# Reshaping a minibinder against a Sphingomonas aldehyde-activating protein

The target, an aldehyde-activating protein from an unclassified Sphingomonas: MPFLLPIEGGCRCGRIRFRIDATPMMTMACHCRGCQQMSGSAFSLNVAVPSAALIVTQGEPVIGGLHGEQVRHHHCDHCKSWLFTRIEPDPGFANVRVGALDTPEPFAPFIETWTDEALPWAMTPARHRYPQFPPAEAFGPLLADYAATQAG

The starting binder, 71 residues long: GELEELKRKYYKFRKAIKKMRKQTKDPVLKEYIDDMLDFFDEVKENGFDVDLEEFLLRVLGFYLGVAFFPQ

In silico complex, binder last:
């Protein structure tokens, strides 16, 4: 099924709205303890999109959560929803929380990572799983495999 | 040209990734970063004999891994 664009989302309180003007590059669930703590869930669920395609249409997200200088987690300052992550310098993508999307159903994880720290009852039907980080060179083939799966 | 753009991107991301290495305490993330820096060393040692698109794809993959792991 092709995606209907734009993909829209926002924070729990409605003050922040955003849209995504491109189809997803990848969906991932990260099971690491940091993701459990920051999300308040068994894992963070994310969709990677081209960075230029993610446009804030209402409100002003703030940087929050645990981050370094480069990995910038954006939140609503009022309701504290964790919305998306931008990276500086920009590697070409932004990482959006699936839970912030108006229609999250199409974004089942294709990859799951840090399964060494996963809660055992929270595994997903992702096609690929990694005990920690995938090797960086694995992502080219994974992106291609994801794209082929979405074209069917 | 493309070689000049490749070198510009190379040094830009190398600087950022080295800075991340200095700030990282987690040993698994250190190893992940060190593997990427080894790749950067190979690119320079081989005279930047890599396609710009291929190089940027490898950088993208590294950051996809890092972006899902809050520090």
């Amino acid at each position: 099924m092709p995606f209907l664009l734009p993909i829209e989302g926002g924070c729990r309180c409605g003050r922040i709205r955003f849209r995504i003007d491109a189809t997803p590059m990848m969906t991932m669930a990260c099971h690491c303890r940091g993701c459990q703590q920051m999300s308040g869930s068994a894992f963070s669920l994310n969709v990677a999109v081209p960075s230029a395609a993610l446009i804030v249409t209402q409100g002003e997200p703030v940087i929050g959560g645990l981050h370094g200088e480069q990995v910038r987690h954006h939140h609503c300052d009022h309701c504290k929803s964790w919305l998306f992550t931008r990276i500086e310098p920009d590697p070409g993508f932004a990482n959006v929380r699936v839970g912030a999307l108006d229609t999250p159903e199409p974004f089942a994880p294709f990859i799951e990572t840090w399964t060494d720290e996963a809660l055992p009852w929270a595994m997903t039907p992702a096609r690929h799983r990694y005990p920690q980080f995938p090797p960086a060179e694995a992502f080219g083939p994974l992106l291609a495999d994801y794209a082929a799966t979405q074209a069917g | 040209g493309e070689l000049e753009e490749l070198k510009r991107k190379y040094y830009k991301f190398r600087k950022a990734i080295k800075k991340m290495r200095k700030q990282t305490k987690d040993p698994v993330l250190k190893e992940y970063i060190d593997d990427m820096l080894d790749f950067f060393d190979e690119v320079k040692e081989n005279g930047f004999d890599v396609d710009l698109e291929e190089f940027l794809l490898r950088v993208l993959g590294f950051y996809l891994g890092v972006a899902f792991f809050p520090q």

The site combined a hydrophobic surface around target Ile87, Pro89, Phe93, Phe133 and Phe139 with polar residues such as Glu69, Asn46 and Asn95. The binder met it with three helices and a C-terminal loop. None of these binders was made or assayed, so every structure and binding effect here is a prediction.

## 1. p.Leu29Lys and p.Leu60Phe

Binder Leu29, in helix 2, rested on target Phe133, while Leu60, in helix 3, lay against target Met25 and Phe93. With both replaced, predicted affinity fell. Lys29 only grazed Phe133. Phe60 added target Leu143, but binder Val28, Leu64 and Ala67 each lost a contact. Weaker cover for Phe133 or crowding by the new ring could have been responsible.

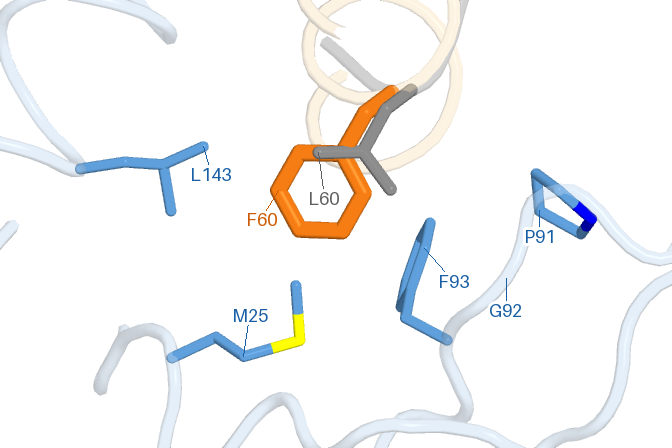
p.Leu60Phe near target Met25, Phe93 and Leu143, with the old side chain gray, the new one orange and target residues blue. Here and below, any dashes link polar atoms that lie close in one sampled model; only those that persist from model to model count as bonds in the text.

## 2. p.Leu57Asn and p.Tyr63Phe

In helix 3, binder Leu57 touched target Gly140, and Tyr63 sat against target Ile87, Pro91 and Phe93. Predicted affinity held about level. Asn57 made no lasting contact, whereas Phe63 kept the tyrosine's partners, suggesting that the hydroxyl was dispensable. The starting design remained the current lead.

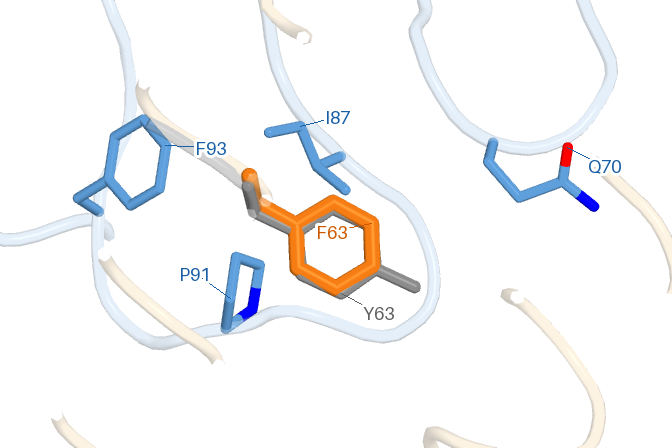
p.Tyr63Phe beside target Ile87, Pro91 and Phe93.

## 3. p.Tyr63Phe and p.Phe69Val

The same Tyr63 replacement was paired with one at binder Phe69, a loop residue touching target Cys32, Trp114 and Phe133. This variant outperformed the start in silico and became the current lead.

Phe63 again kept its partners, while Val69 retained only Phe133. As in variant 2, binder Gln23 gained a hydrogen bond to target Glu69, and binder Met20 reached target Gln70. The comparison hinted that valine helped, though Asn57 might have masked a benefit of Phe63 earlier. The contacts did not explain the gain.

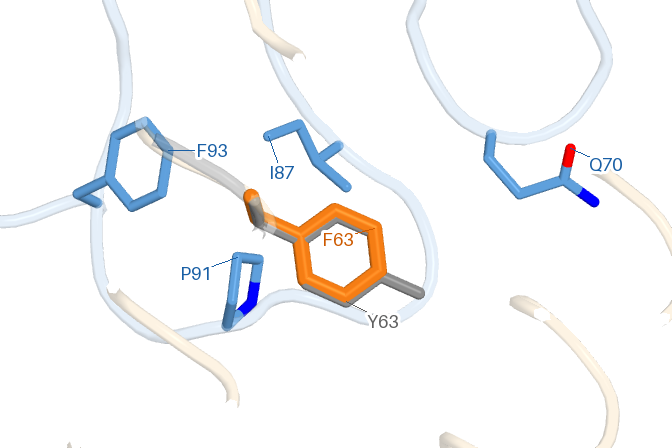
p.Tyr63Phe with target Gln70, Ile87, Pro91 and Phe93.

## 4. p.Lys19Arg and p.Pro70Ala

Binder Lys19, in helix 1, formed a salt bridge with target Glu69, and the loop's Pro70 nestled against target Gly34, Met38 and Leu66. The variant performed much like the current lead in silico and was set aside. Arginine preserved the positive charge and the bridge. Ala70 had no stable partner, so the proline's contacts seemed to contribute little.

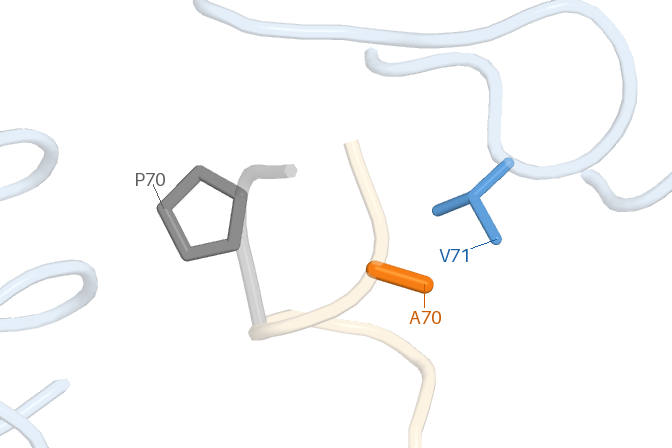
p.Pro70Ala near target Val71, with the old binder superimposed on the new pose.

## 5. p.Lys19Arg and p.Gly65Ser

The Glu69 partner, binder Lys19, was changed again, this time alongside Gly65, which skimmed target Phe133 and Phe139 from helix 3. Predicted affinity was essentially unchanged, and neither replacement was kept. The salt bridge survived once more, and Ser65 made only glancing contacts, plausibly because a small polar group offered little to aromatic rings.

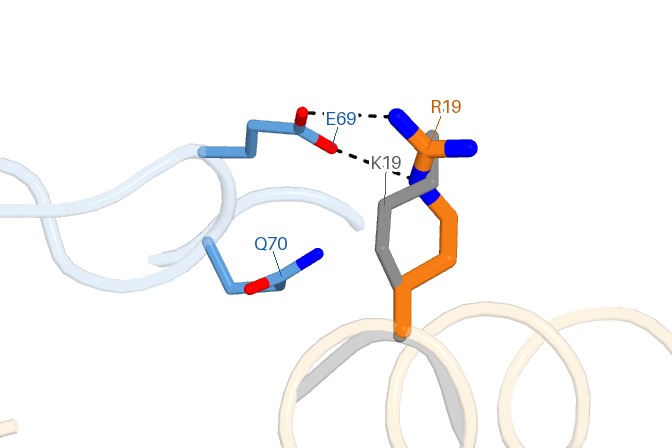
p.Lys19Arg beside target Glu69 and Gln70.

## 6. p.Phe13Ile and p.Gln71Ile

Binder Phe13, in helix 1, covered target Pro89, Asp90 and Pro91, while the terminal Gln71 brushed target Leu66. Predicted affinity fell sharply. Ile71 found target Val71, but Ile13 lost its hold, and neighboring binder Lys12 left Pro89. Aromatic faces stack well against prolines, so losing the ring was the likelier cause.

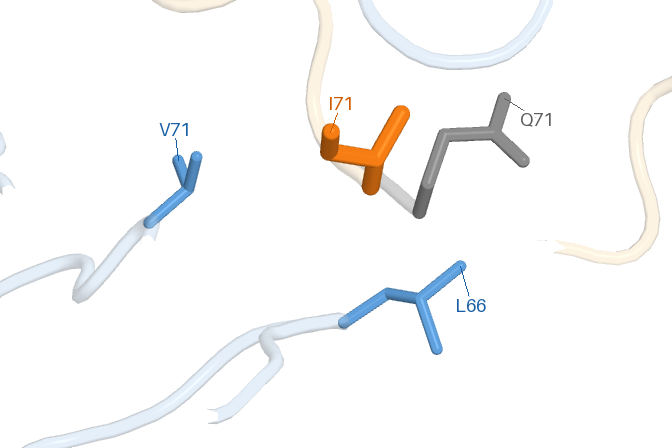
p.Gln71Ile near target Leu66 and Val71.

## 7. p.Arg58Lys and p.Gly61Leu

Along helix 3, binder Arg58 leaned on target Ala136 and Glu137, and Gly61 made slight contact with target Ala136 and Phe139. The pair underperformed badly in silico. Leu61 reached Phe139 and target Leu143, but Lys58 had no lasting partner and binder Leu57 left target Gly140. Bulk at position 61 may have pushed the facing helices apart.

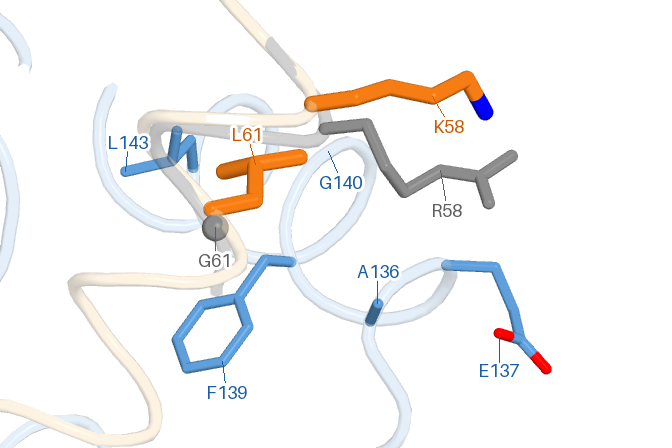
p.Gly61Leu and p.Arg58Lys opposite target Ala136, Glu137, Phe139 and Leu143.

## 8. p.Gln23Asn and p.Tyr32Ile

Binder Gln23 hydrogen-bonded to target Glu69. Tyr32, in helix 2, lay on target Phe133 and Pro135 and hydrogen-bonded to the backbone of target Pro134. A steep fall in predicted affinity followed. The shorter Asn23 lost its partner, and Ile32, lacking a ring and hydroxyl, kept only Phe133. Either lost hydrogen bond could have mattered.

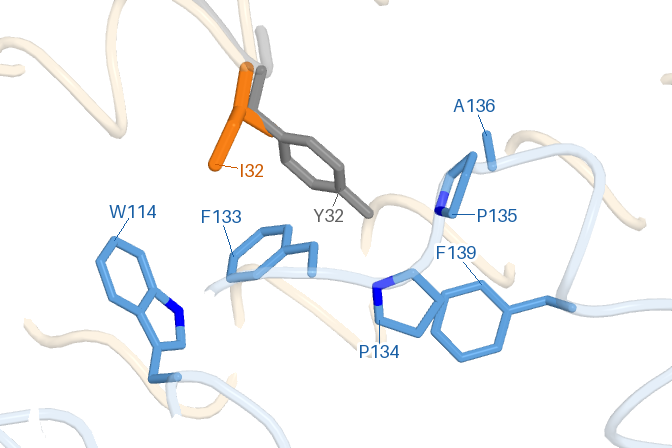
p.Tyr32Ile near target Phe133, Pro134 and Pro135.

## 9. p.Phe62Trp and p.Phe63Ile

Binder Phe62 hardly reached target Ala136, while Phe63 lay against target Ile87, Pro91 and Phe93. This variant underperformed by a wide margin in silico, and no reliable bound arrangement emerged. Branched isoleucine may have fitted poorly where a flat ring had been, or tryptophan may have disturbed the binder's own packing.

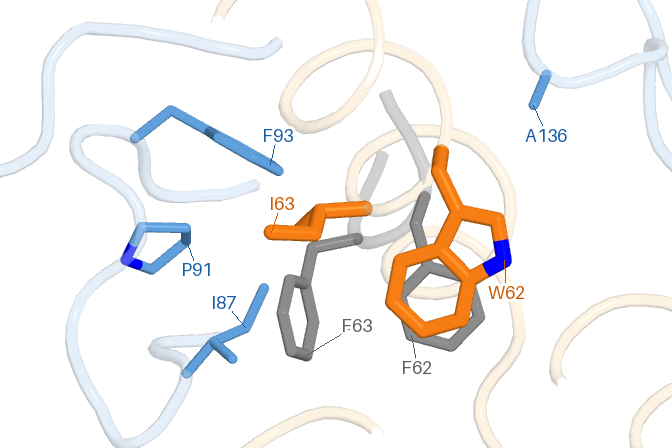
p.Phe63Ile and p.Phe62Trp with target Ile87, Pro91, Phe93 and Ala136.

## 10. p.Leu64Met and p.Phe68Asp

Binder Leu64, in helix 3, touched target Phe93, Phe139 and Leu143, and the loop's Phe68 rested on target Met28 and Cys30. Predicted affinity rose, making this variant the current lead.

Flexible Met64 kept the leucine's partners and added target Met25. Asp68 hydrogen-bonded to target Ser44, Asn46 and Asn95 and formed a salt bridge with target Arg97. A carboxylate could satisfy this polar pocket as a phenyl ring could not, although the two replacements' contributions were not separated.

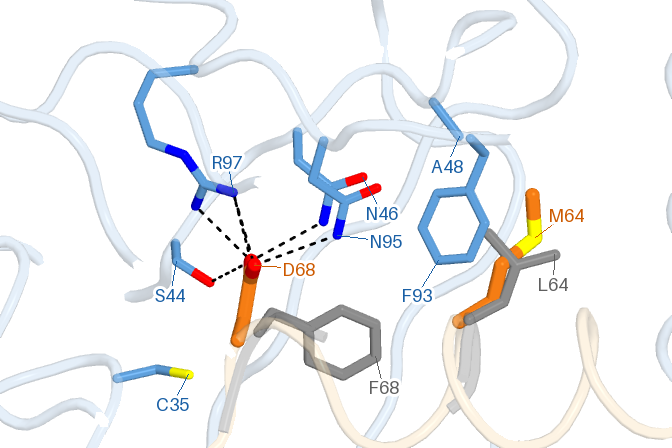
p.Phe68Asp and p.Leu64Met among target Ser44, Asn46, Phe93, Asn95 and Arg97.

## 11. p.Gly65Ala and p.Val69Tyr

Binder Gly65 still only skimmed target Phe133 and Phe139, while Val69 now touched target Cys32 and Phe133. The variant outperformed the current lead in silico and took its place.

Ala65 settled against Phe139, Tyr69 added target Trp114, and binder Tyr32 gained a hydrogen bond to the backbone of target Ala136. Alanine probably filled a small gap while stabilizing the helix. Tyrosine may have helped too, but ring size alone was an unlikely explanation, since variant 3 had improved while losing a ring there.

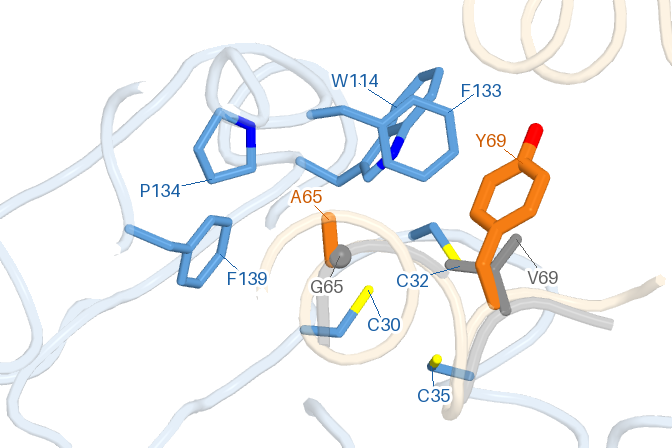
p.Val69Tyr and p.Gly65Ala against target Cys32, Trp114, Phe133 and Phe139.

## 12. p.Ala16Leu and p.Phe62Met

Binder Ala16, in helix 1, sat against target Pro89, and Phe62 lay at the fringe near target Ala136. Predicted affinity fell heavily. Leu16 added target Gln70 and Ile87, but binder Lys12 and Phe13 both lost their packing with Pro89, as though leucine had wedged them away. Met62 merely brushed target Phe139, and any cost within the binder remained unknown.

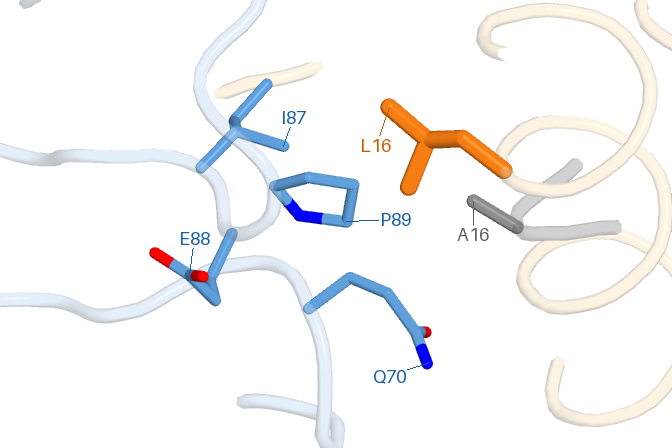
p.Ala16Leu beside target Gln70, Ile87 and Pro89.

## 13. p.Leu60Glu and p.Tyr69Met

Binder Leu60 touched target Phe93, and Tyr69 lay against target Cys32, Trp114 and Phe133. Together the replacements underperformed in silico. Both new residues kept those partners, though binder Tyr32 lost its bond to target Ala136. Placing a charge against Phe93 was probably costly, and methionine may have fitted less snugly than tyrosine.

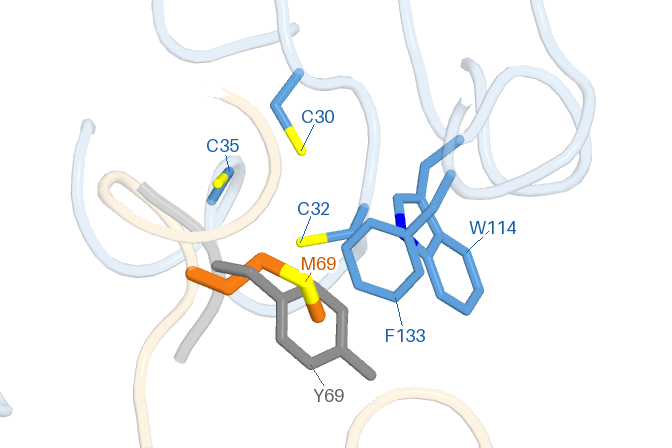
p.Tyr69Met near target Cys32, Trp114 and Phe133.

## 14. p.Ala16Lys and p.Tyr69Phe

Here the changes fell on binder Ala16, next to target Pro89, and Tyr69, next to target Cys32, Trp114 and Phe133. Predicted affinity fell. Phe69 preserved the tyrosine's contacts, while Lys16 reached target Gln70 and binder Met20 lost it. As in variant 12, position 16 seemed short of room, though a role for the missing hydroxyl could not be excluded.

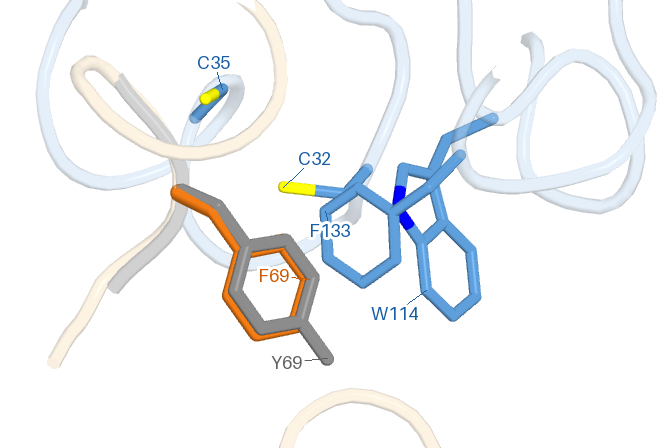
p.Tyr69Phe with target Cys32, Cys35, Trp114 and Phe133.

## 15. p.Arg58Tyr and p.Pro70His

Binder Arg58 leaned on target Ala136 and Glu137, while Pro70 touched only target Gly34. Predicted affinity barely moved, and the current lead stood. Tyr58 kept Glu137. His70 hydrogen-bonded to target His73, made a backbone bond with Gly34 and reached target Met38, Leu66 and Trp82. Those additions brought no net gain, perhaps because losing arginine or proline's rigidity offset them.

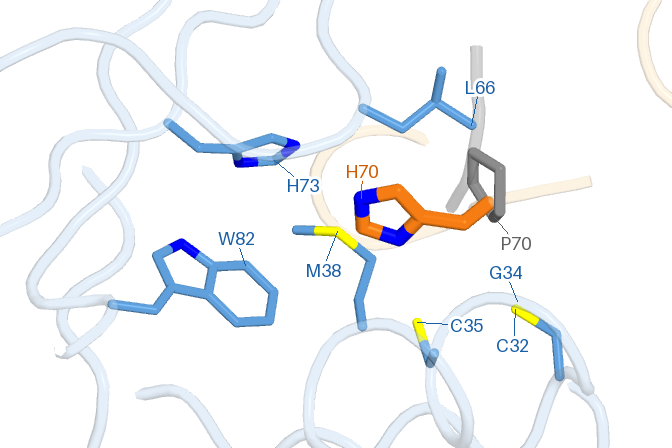
p.Pro70His among target Gly34, Met38, Leu66, His73 and Trp82.

## 16. p.Tyr32Ile and p.Phe63Lys

Binder Tyr32 lay on target Phe133 and bonded to the backbone of target Pro134 and Ala136, while Phe63 covered target Ile87, Pro91 and Phe93. The variant severely underperformed in silico, and its placement on the target was too uncertain to read contacts from. Removing both rings and putting a charge on a hydrophobic patch likely undermined the interface, echoing variants 8 and 9.

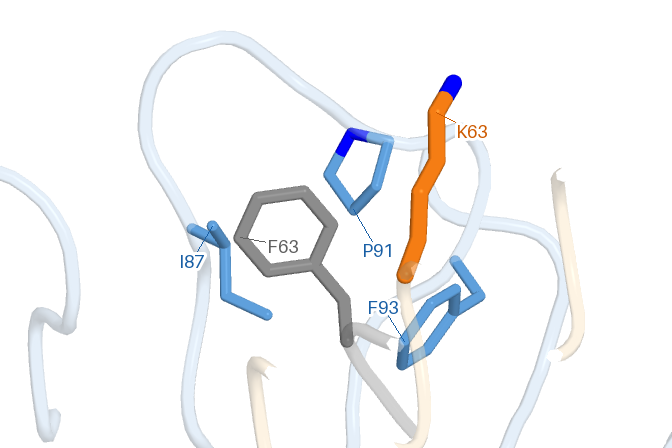
p.Phe63Lys with target Ile87, Pro91 and Phe93.

## 17. p.Gly61Arg and p.Ala65Leu

Binder Gly61 grazed target Ala136 and Phe139, and Ala65, one turn along, touched Phe139. Enlarging both made predicted affinity fall. Arg61 contacted Phe139 and target Gly140, and Leu65 added target Pro134, but binder Tyr32, Leu57 and Arg58 each lost an interaction. As in variant 7, extra bulk seemed to prevent a close approach.

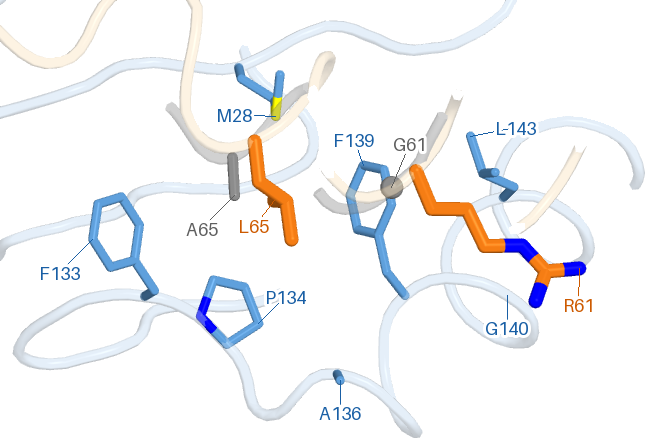
p.Ala65Leu and p.Gly61Arg facing target Pro134, Phe139 and Gly140.

## 18. p.Met36Arg and p.Met64Ile

Binder Met36, in helix 2, scarcely met target Ala136, while Met64 reached target Met25, Met26, Ala48, Phe93, Phe139 and Leu143. The variant underperformed the current lead in silico. Ile64 kept only the phenylalanines, suggesting that a shorter, branched chain could not fill the pocket. Arg36 stayed peripheral but may have contributed, since binder Tyr32 and Arg58 both lost contact with nearby Ala136.

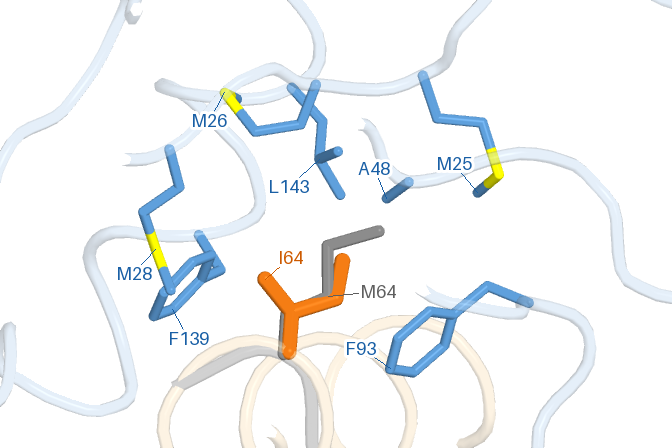
p.Met64Ile among target Met25, Met26, Ala48, Phe93, Phe139 and Leu143.

## The final design and what the target wants

Variant 11 was the best overall. It carried p.Tyr63Phe, p.Leu64Met, p.Gly65Ala, p.Phe68Asp and p.Phe69Tyr, the last by way of valine. It far outperformed the start in silico, with a confidently predicted interface.

Its sequence: GELEELKRKYYKFRKAIKKMRKQTKDPVLKEYIDDMLDFFDEVKENGFDVDLEEFLLRVLGFFMAVADYPQ

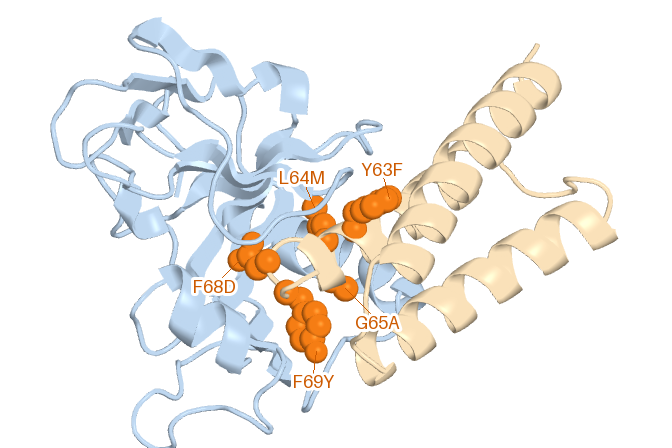
The final complex, with the target pale blue, the binder pale orange and side chains that differ from the start as orange spheres.

Because replacements came in pairs, the preferences at single positions were inferences. The predictions favored aromatic anchors: binder Phe13 on target Pro89 and Pro91, Phe63 on target Ile87, Pro91 and Phe93, and Tyr32 on target Phe133, with its hydrogen bonds to the adjacent backbone. They also favored a long, flexible hydrophobic residue at binder position 64 and aspartate at 68, facing target Ser44, Asn46, Asn95 and Arg97. Tyrosine at 69, against target Trp114, belonged to the best combination, though its own contribution was uncertain.

Around these anchors, the predictions favored small binder residues, namely Ala16, Gly61 and Ala65, and a moderately sized hydrophobic one, Leu60. Position 19 accepted lysine or arginine opposite target Glu69, and position 70 tolerated varied side chains. The predictions argued against removing the anchoring rings, placing charges against hydrophobic patches, and adding bulk that gained contacts at its neighbors' expense.